User: A phenylalanine lies in the middle of the site on my target, a DUF4249 family protein from Bacteroidota. How does my 81-residue minibinder sit against it?

Target: MKTDRLNLFLAGFLILATVSCKPVVDYPDIPEISFTGVVVKDSSDVLDNDVKRVTLTFHMVDGNGDIGLATTDTSGPFNKDSLYYYNLFIQEYKGENGIFTEVPEPGGLKRFRIPDISPTGQNKTLIADISVTLEYPWSEFNPLPFNEFRYQLHLVDRALNHSNTDTTTVIVW

Starting binder: DDDDDDDDDRRYNFLTIRARNDDDDDDITVRVINRGKDRRPVYLEIEKGGNVTREWLEDDDDEDEDERADRLRRLRAYIDQ

Here is the predicted structure of the unmutated complex.
Amino acid sequence: MKTDRLNLFLAGFLILATVSCKPVVDYPDIPEISFTGVVVKDSSDVLDNDVKRVTLTFHMVDGNGDIGLATTDTSGPFNKDSLYYYNLFIQEYKGENGIFTEVPEPGGLKRFRIPDISPTGQNKTLIADISVTLEYPWSEFNPLPFNEFRYQLHLVDRALNHSNTDTTTVIVW
Amino acid sequence: DDDDDDDDDRRYNFLTIRARNDDDDDDITVRVINRGKDRRPVYLEIEKGGNVTREWLEDDDDEDEDERADRLRRLRAYIDQ
Repeated sequence: MKTDRLNLFLAGFLILATVSCKPVVDYPDIPEISFTGVVVKDSSDVLDNDVKRVTLTFHMVDGNGDIGLATTDTSGPFNKDSLYYYNLFIQEYKGENGIFTEVPEPGGLKRFRIPDISPTGQNKTLIADISVTLEYPWSEFNPLPFNEFRYQLHLVDRALNHSNTDTTTVIVW
Repeated sequence: DDDDDDDDDRRYNFLTIRARNDDDDDDITVRVINRGKDRRPVYLEIEKGGNVTREWLEDDDDEDEDERADRLRRLRAYIDQ
């Protein structure tokens, strides 16, 4: 056995060991979210119709980085007929005199499919800022009688762990 | 029910995701464009380290090349809003 090859192997092993000395914040394996902001703008949709655009922003951390679904992940619990085809859920609430009630289906629960954003390296911790747009058409003939809204949101990871739920500030338009 | 399909199938929305591990050098930016009431993903853009990959996840069967180019132009303007 040549000592040069053994020394190169040991040196390679030592380099790998020293690279892993960086401190890592220990996040839980269940995703945690926090609402960070909302912006409401008068805007245009893709067809140039006037809309109110609501942009919700939230922060997410996950210790094992198990968020998202690849386009090919359409079997088992993630099939197109399953609720878990989606992994981001946003429930709309409508306000009346300071009391907020769920907007019923259809349309009250906004469902989104976040793509696979999993880290590929040894550090699996995932930290993300997520921005979601919602668009509401203007109607000149049917103004809403109540214009106070809130949203309640949560994520689901690939292990089907549900994040905490967080609630937005009140949105007025 | 048939009246809802045309207008709802033309609606889009998008997600923007800026993700990293706890090392700042590993940022990725993901943009997803969804279509219709079921928020079907139709466009995925991933930017990492200056490299951008783009994936169209469905074609419109009635769409020719000029209509596709116009749709892409409109979607780019929509994303950049």

Reply: That is target Phe112, touched by binder Leu15 and Arg39. The binder's first strand pairs with the target strand running from Ile127 to Thr133, and its helix lies against target Val46. Every complex here is a computed model and every outcome a prediction, not a measurement.

User: With p.Arg10Lys and p.Asp22Asn, is binding tighter or looser than in the starting design, our first parent?

Reply: Neither; it is predicted to be about the same. Both are binder loop positions. Lys10 gives up the arginine's contact with target Leu47, while Asn22, like the aspartate, only grazes the target. The parent stays.

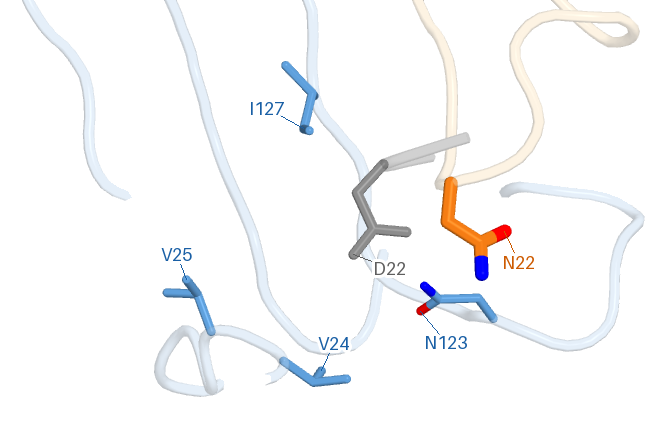
Position 22 with p.Asp22Asn near target Val25, Asn123 and Ile127, with the old side chain gray, the new one orange and target residues blue. Only one of the repeated predictions is pictured each time, with dashes for its possible hydrogen bonds; the text follows the consensus of the predictions, so the two can differ.

User: What is the expected effect of p.Leu15Val with p.Gln81Val?

Reply: Essentially none is expected, so neither is kept. In the first strand, the smaller but still hydrophobic Val15 reaches target Phe112 and Val132 as leucine does. At the binder's tail, Val81 loses the glutamine's hydrogen bonds to target Ser43 and Arg53, which seem dispensable.

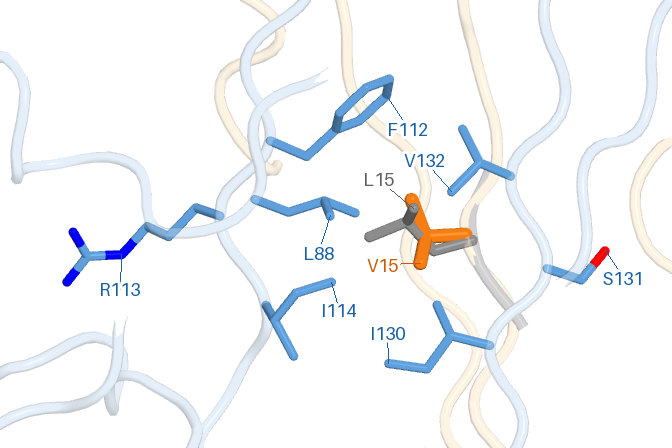
The p.Leu15Val replacement among target Phe112, Ile114, Ile130 and Val132.

User: Is binding lost with p.Arg20Glu and p.Arg39Val?

Reply: Yes, predicted binding declines, and the parent stands. Glu20 keeps the first strand's backbone bond to target Ile127 but no longer rests against that residue. Loop residue Val39 trades target Lys110 for Arg111 while keeping Phe112, and binder Pro41 leaves target Arg113. Lost packing may be the cause, but either replacement could be responsible.

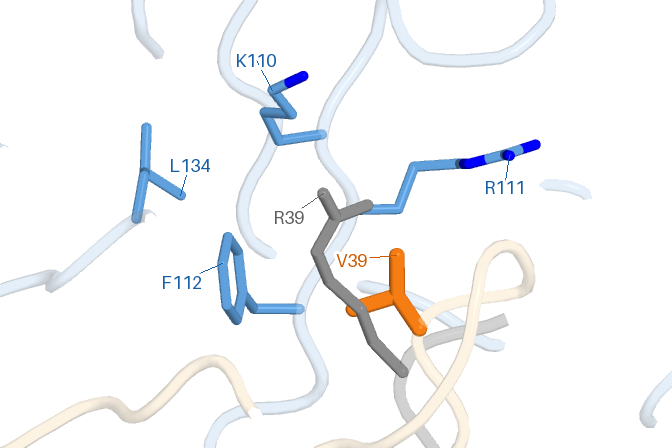
The p.Arg39Val replacement beside target Lys110, Arg111 and Phe112.

User: Do p.Arg18Lys and p.Arg74Glu strengthen binding?

Reply: No, modelled binding stays about level, and so the parent remains. Strand residue 18 bonds to target Asp129 through its backbone, which lysine does equally well. Helix residue 74 has no lasting target contact with either charge.

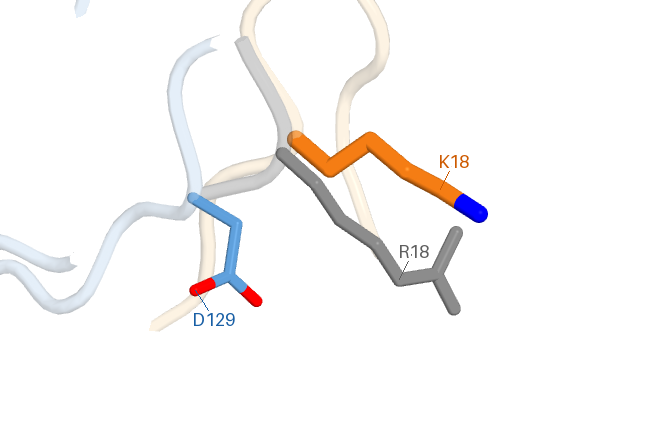
The p.Arg18Lys replacement opposite target Asp129.

User: Is the variant with p.Ile17His and p.Asp38Glu tighter or looser?

Reply: Far looser, by prediction, and it is dropped. In the parent, strand residue Ile17 nestles among target Ile114, Ile117 and Ile130, and loop residue Asp38 bonds to target Tyr86 through its backbone. The variant has no reliable modelled placement, so its contacts are unknown. A polar ring plausibly suits that oily cluster badly, though Glu38 may contribute.

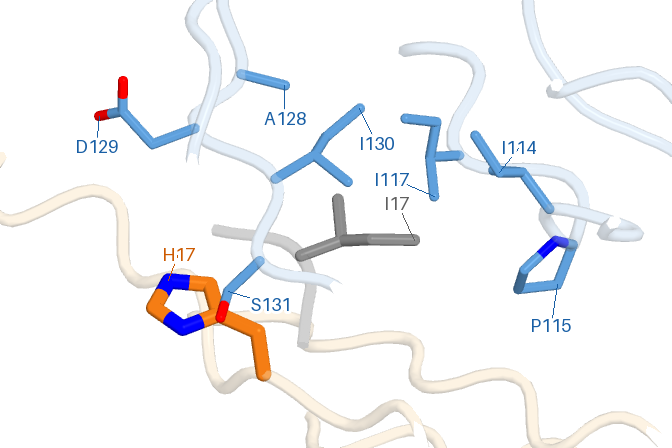
The p.Ile17His replacement, laid onto the parent's pose, near target Ile114, Ile117 and Ile130.

User: What should I expect from p.Asp23Gly with p.Val32Trp?

Reply: Binding is expected to diminish greatly, so the parent stays. Loop residue 23 only brushes the target either way. In the second strand, Val32 touches target Pro115, whereas Trp32 spreads over Arg113 and Ile114 too. Binder Arg10, Arg39 and Pro41 lose contacts, so the bulky ring may displace its neighbours, or glycine may loosen the loop.

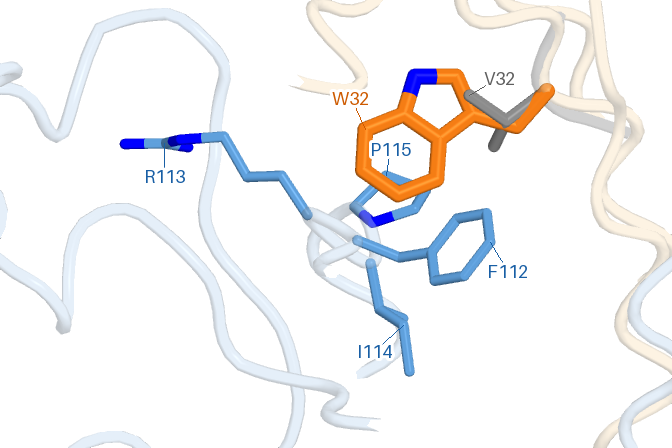
The p.Val32Trp replacement against target Arg113, Ile114 and Pro115.

User: Does binding suffer with p.Asp22Gly and p.Tyr78Phe?

Reply: No, it is predicted to be preserved, without a gain that would change the parent. Gly22 forms a backbone hydrogen bond with target Thr125, which the aspartate lacks. On the helix, Phe78 has no hydroxyl to bond with target Glu135, but it keeps Val46 and Arg53 and adds Asp45.

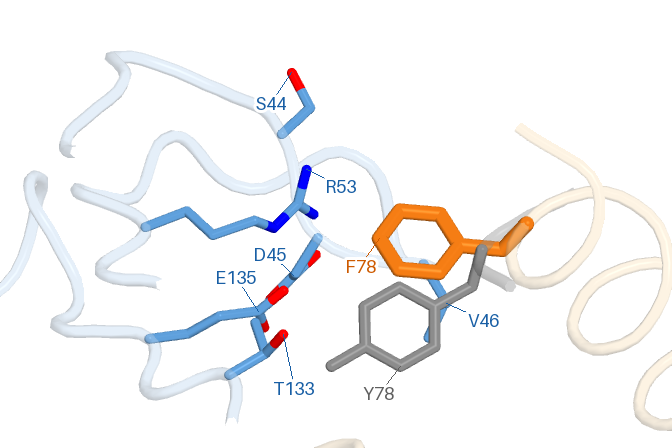
The p.Tyr78Phe replacement near target Asp45, Val46, Arg53 and Glu135.

User: Do p.Val32Tyr and p.Gln81Leu make binding stronger?

Reply: No, computed binding hardly moves, and neither carries forward. Tyr32 rests on target Pro115 as valine does, so an aromatic ring can fit here. Leu81 abandons target Ser43 and Arg53, again suggesting that the tail's hydrogen bonds matter little.

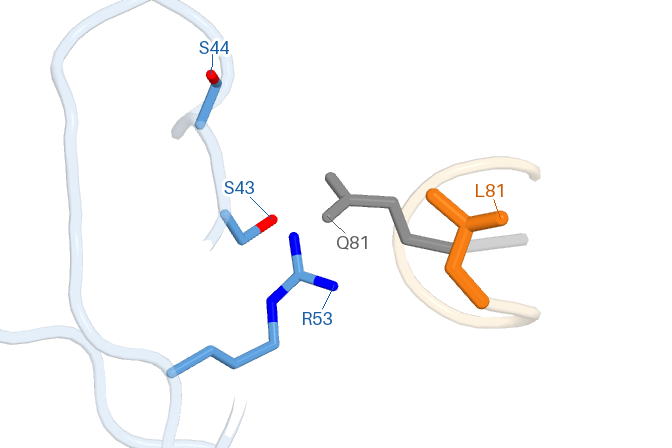
The p.Gln81Leu replacement near target Ser43, Ser44 and Arg53.

User: Do p.Arg11Trp and p.Ile17Thr tighten or loosen binding?

Reply: They are predicted to loosen it, leaving the parent in place. Loop residue 11 touches target Pro137 before and after. The smaller, more polar Thr17 keeps target Ile117 and Ile130 but loses Ile114, and binder Leu15 slips off Phe112. Together with the histidine variant, this suggests that position 17 needs hydrophobic bulk, although neither replacement appears alone.

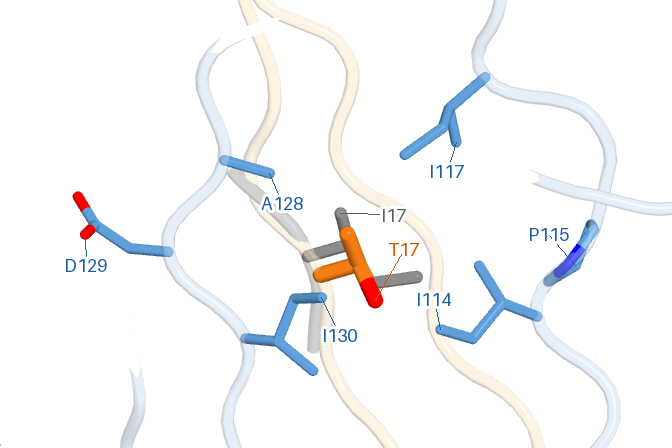
The p.Ile17Thr replacement among target Ile114, Ile117 and Ile130.

User: What is the expected effect of p.Arg18His with p.Asp22Gly?

Reply: They are expected to enhance binding, and this variant becomes the parent. His18 retains the backbone bond to target Asp129. Gly22 again bonds to target Thr125, extending the strand pairing, and binder Asp26 gains hydrogen bonds to target Thr120 and Gly121. A better-seated loop may explain it, but Gly22 brings no gain alongside Phe78, so glycine cannot take sole credit.

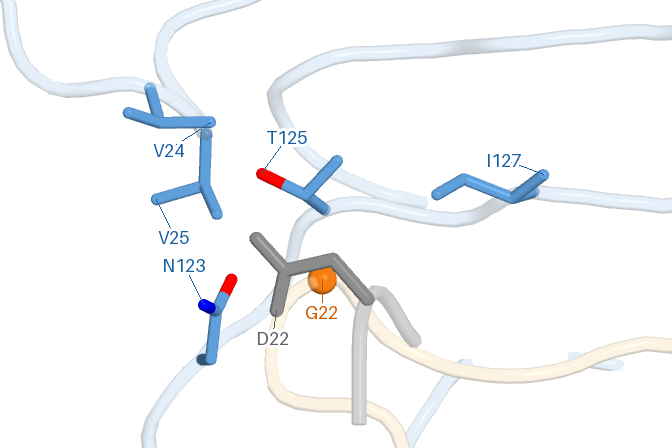
The p.Asp22Gly replacement near target Asn123, Thr125 and Ile127.

User: Is binding lost with p.Asn13Leu and p.His18Leu?

Reply: Yes, predicted binding falls steeply, and both are discarded. In the first strand, Asn13 lies against target Phe112, while Leu13 turns to Leu134 and Glu135. Leu18 keeps the backbone bond to target Asp129, but binder Asn21 loses target Asn123, and binder Asp26 loses its bond to the backbone of target Thr120. The strand may sit differently, though which leucine matters is unclear.

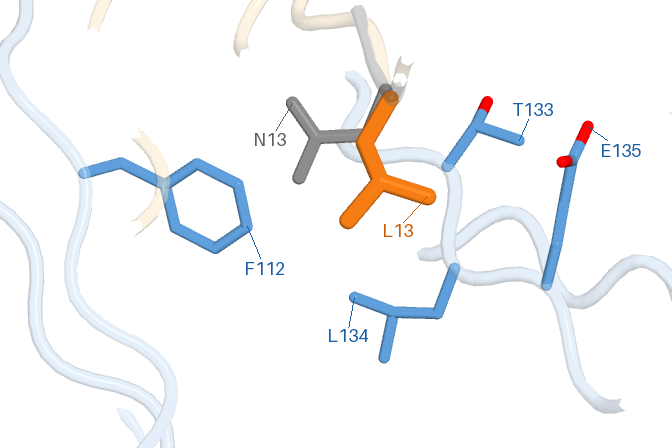
The p.Asn13Leu replacement near target Phe112, Leu134 and Glu135.

User: Do p.Leu15Asn and p.Gln81Trp strengthen binding?

Reply: No, modelled binding gets much weaker, so the parent holds. Asn15 keeps target Phe112 but loses Val132, and binder Ile17 comes away from target Ile117. Trp81 gives up the glutamine's contacts with target Ser44 and Arg53. Since other tail replacements are tolerated, a polar amide on a hydrophobic surface is the likelier cause, though tryptophan is not ruled out.

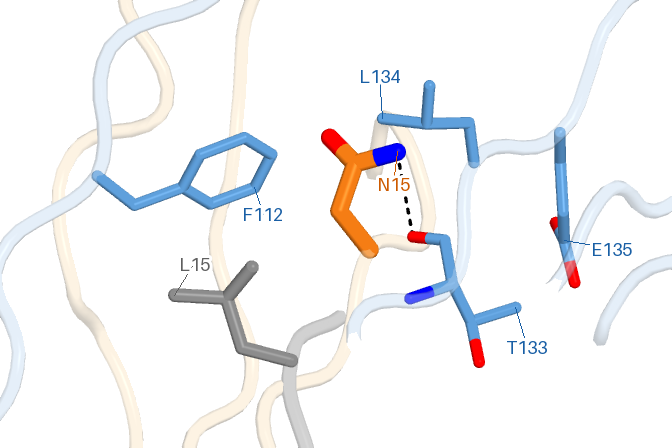
The p.Leu15Asn replacement, with the old binder laid onto the new pose, near target Phe112, Thr133 and Leu134.

User: Is binding tighter or looser with p.Phe14Leu and p.Gly22Ala?

Reply: Neither; it is predicted to match the parent, which stays. Strand residue Leu14 loses the ring's packing on target Thr133 but keeps the backbone pairing. Ala22 preserves the bond to target Thr125 and adds side-chain contact there. Binder Leu15 shifts from target Phe112 and Val132 to Ile114, another hydrophobic partner.

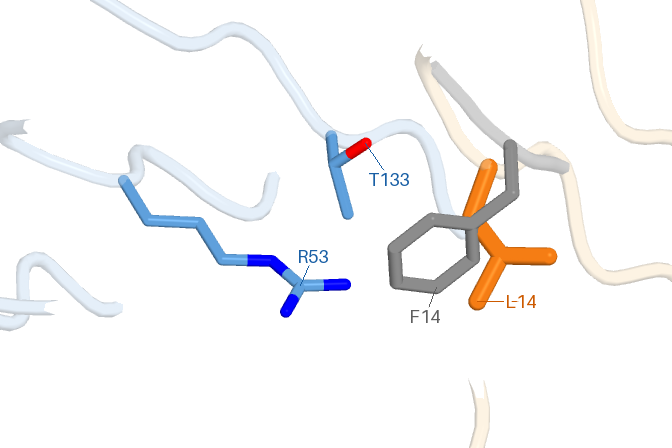
The p.Phe14Leu replacement near target Arg53 and Thr133.

User: And the expected effect of p.Phe14Leu with p.Arg39Ala?

Reply: No real effect is expected, and the parent is unchanged. Leu14 again keeps its backbone bond to target Thr133. Ala39 still touches target Phe112, while shedding both the packing and the like-charge encounter with Lys110. Arginine seems optional here, which points tentatively to Glu20 in the earlier variant with Val39.

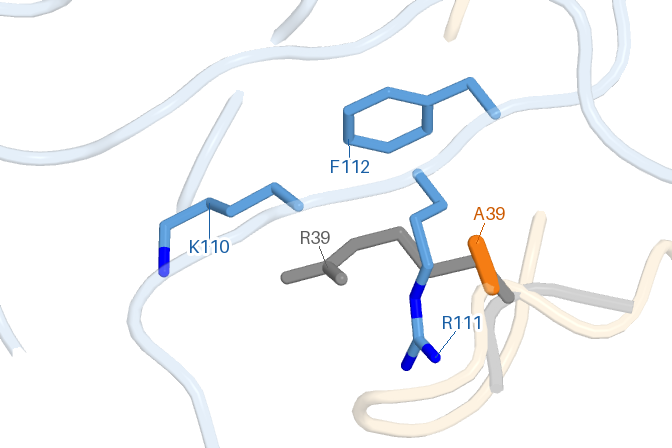
The p.Arg39Ala replacement beside target Lys110, Arg111 and Phe112.

User: Is binding lost with p.Arg40Gln and p.Tyr78Leu?

Reply: No, it is predicted to improve, and both carry forward. In the third strand, Arg40 only skims target Tyr85, and Gln40 makes no lasting contact. Leu78 keeps the hydrophobic contact with target Val46 but drops Asp45 and Glu135. Binder Arg39 moves from target Lys110 to Tyr86 and the backbone of Arg111. Less charge repulsion might help, but the same shift accompanies Tyr32 and Leu81 without benefit, so the contacts don't settle the cause.

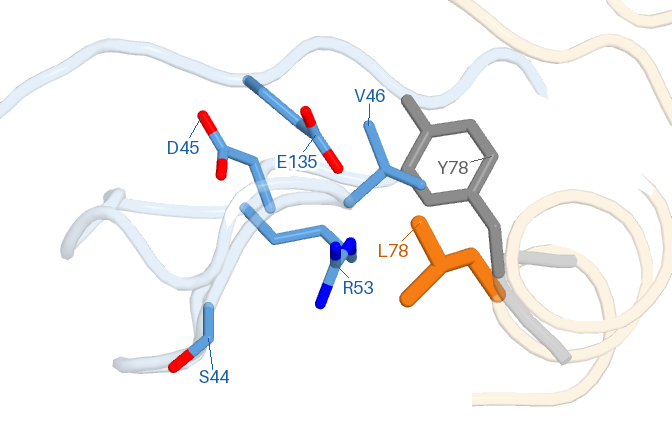
The p.Tyr78Leu replacement near target Asp45, Val46 and Glu135.

User: Which design comes out best overall?

Reply: This last variant, carrying p.Arg18His, p.Asp22Gly, p.Arg40Gln and p.Tyr78Leu. It is predicted to bind better than the start, with a confidently modelled interface.

Final binder: DDDDDDDDDRRYNFLTIHARNGDDDDDITVRVINRGKDRQPVYLEIEKGGNVTREWLEDDDDEDEDERADRLRRLRALIDQ

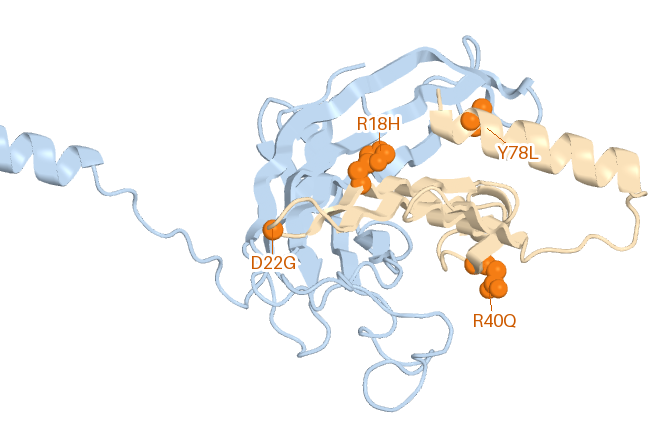
The whole final complex, with the target pale blue, the binder pale orange and side chains that differ from the start as orange spheres.

User: So what does this target want from a binder?

Reply: The predictions favor a strand whose backbone pairs, at binder positions 14, 16, 18, 20 and 22, with target Thr133, Ser131, Asp129, Ile127 and Thr125. Between those bonds, they favor hydrophobic side chains: isoleucine at 17 for the target's isoleucine cluster, and leucine or valine at 15 for Phe112 and Val132.

Glycine or alanine suits position 22, with binder Asp26 bonding to the target's Thr120 loop. Valine or tyrosine at 32 covers target Pro115, and leucine at 78 suffices for target Val46. The best design also keeps Asn13 and Arg20, with histidine at 18 and glutamine at 40. Positions 14, 39 and 81 look more forgiving.

The main thing to avoid is a polar residue at 15 or 17. Tryptophan at 32, glutamate at 20 and leucines at 13 and 18 also accompany weaker predicted binding, though each comes paired with another replacement, so those warnings are provisional.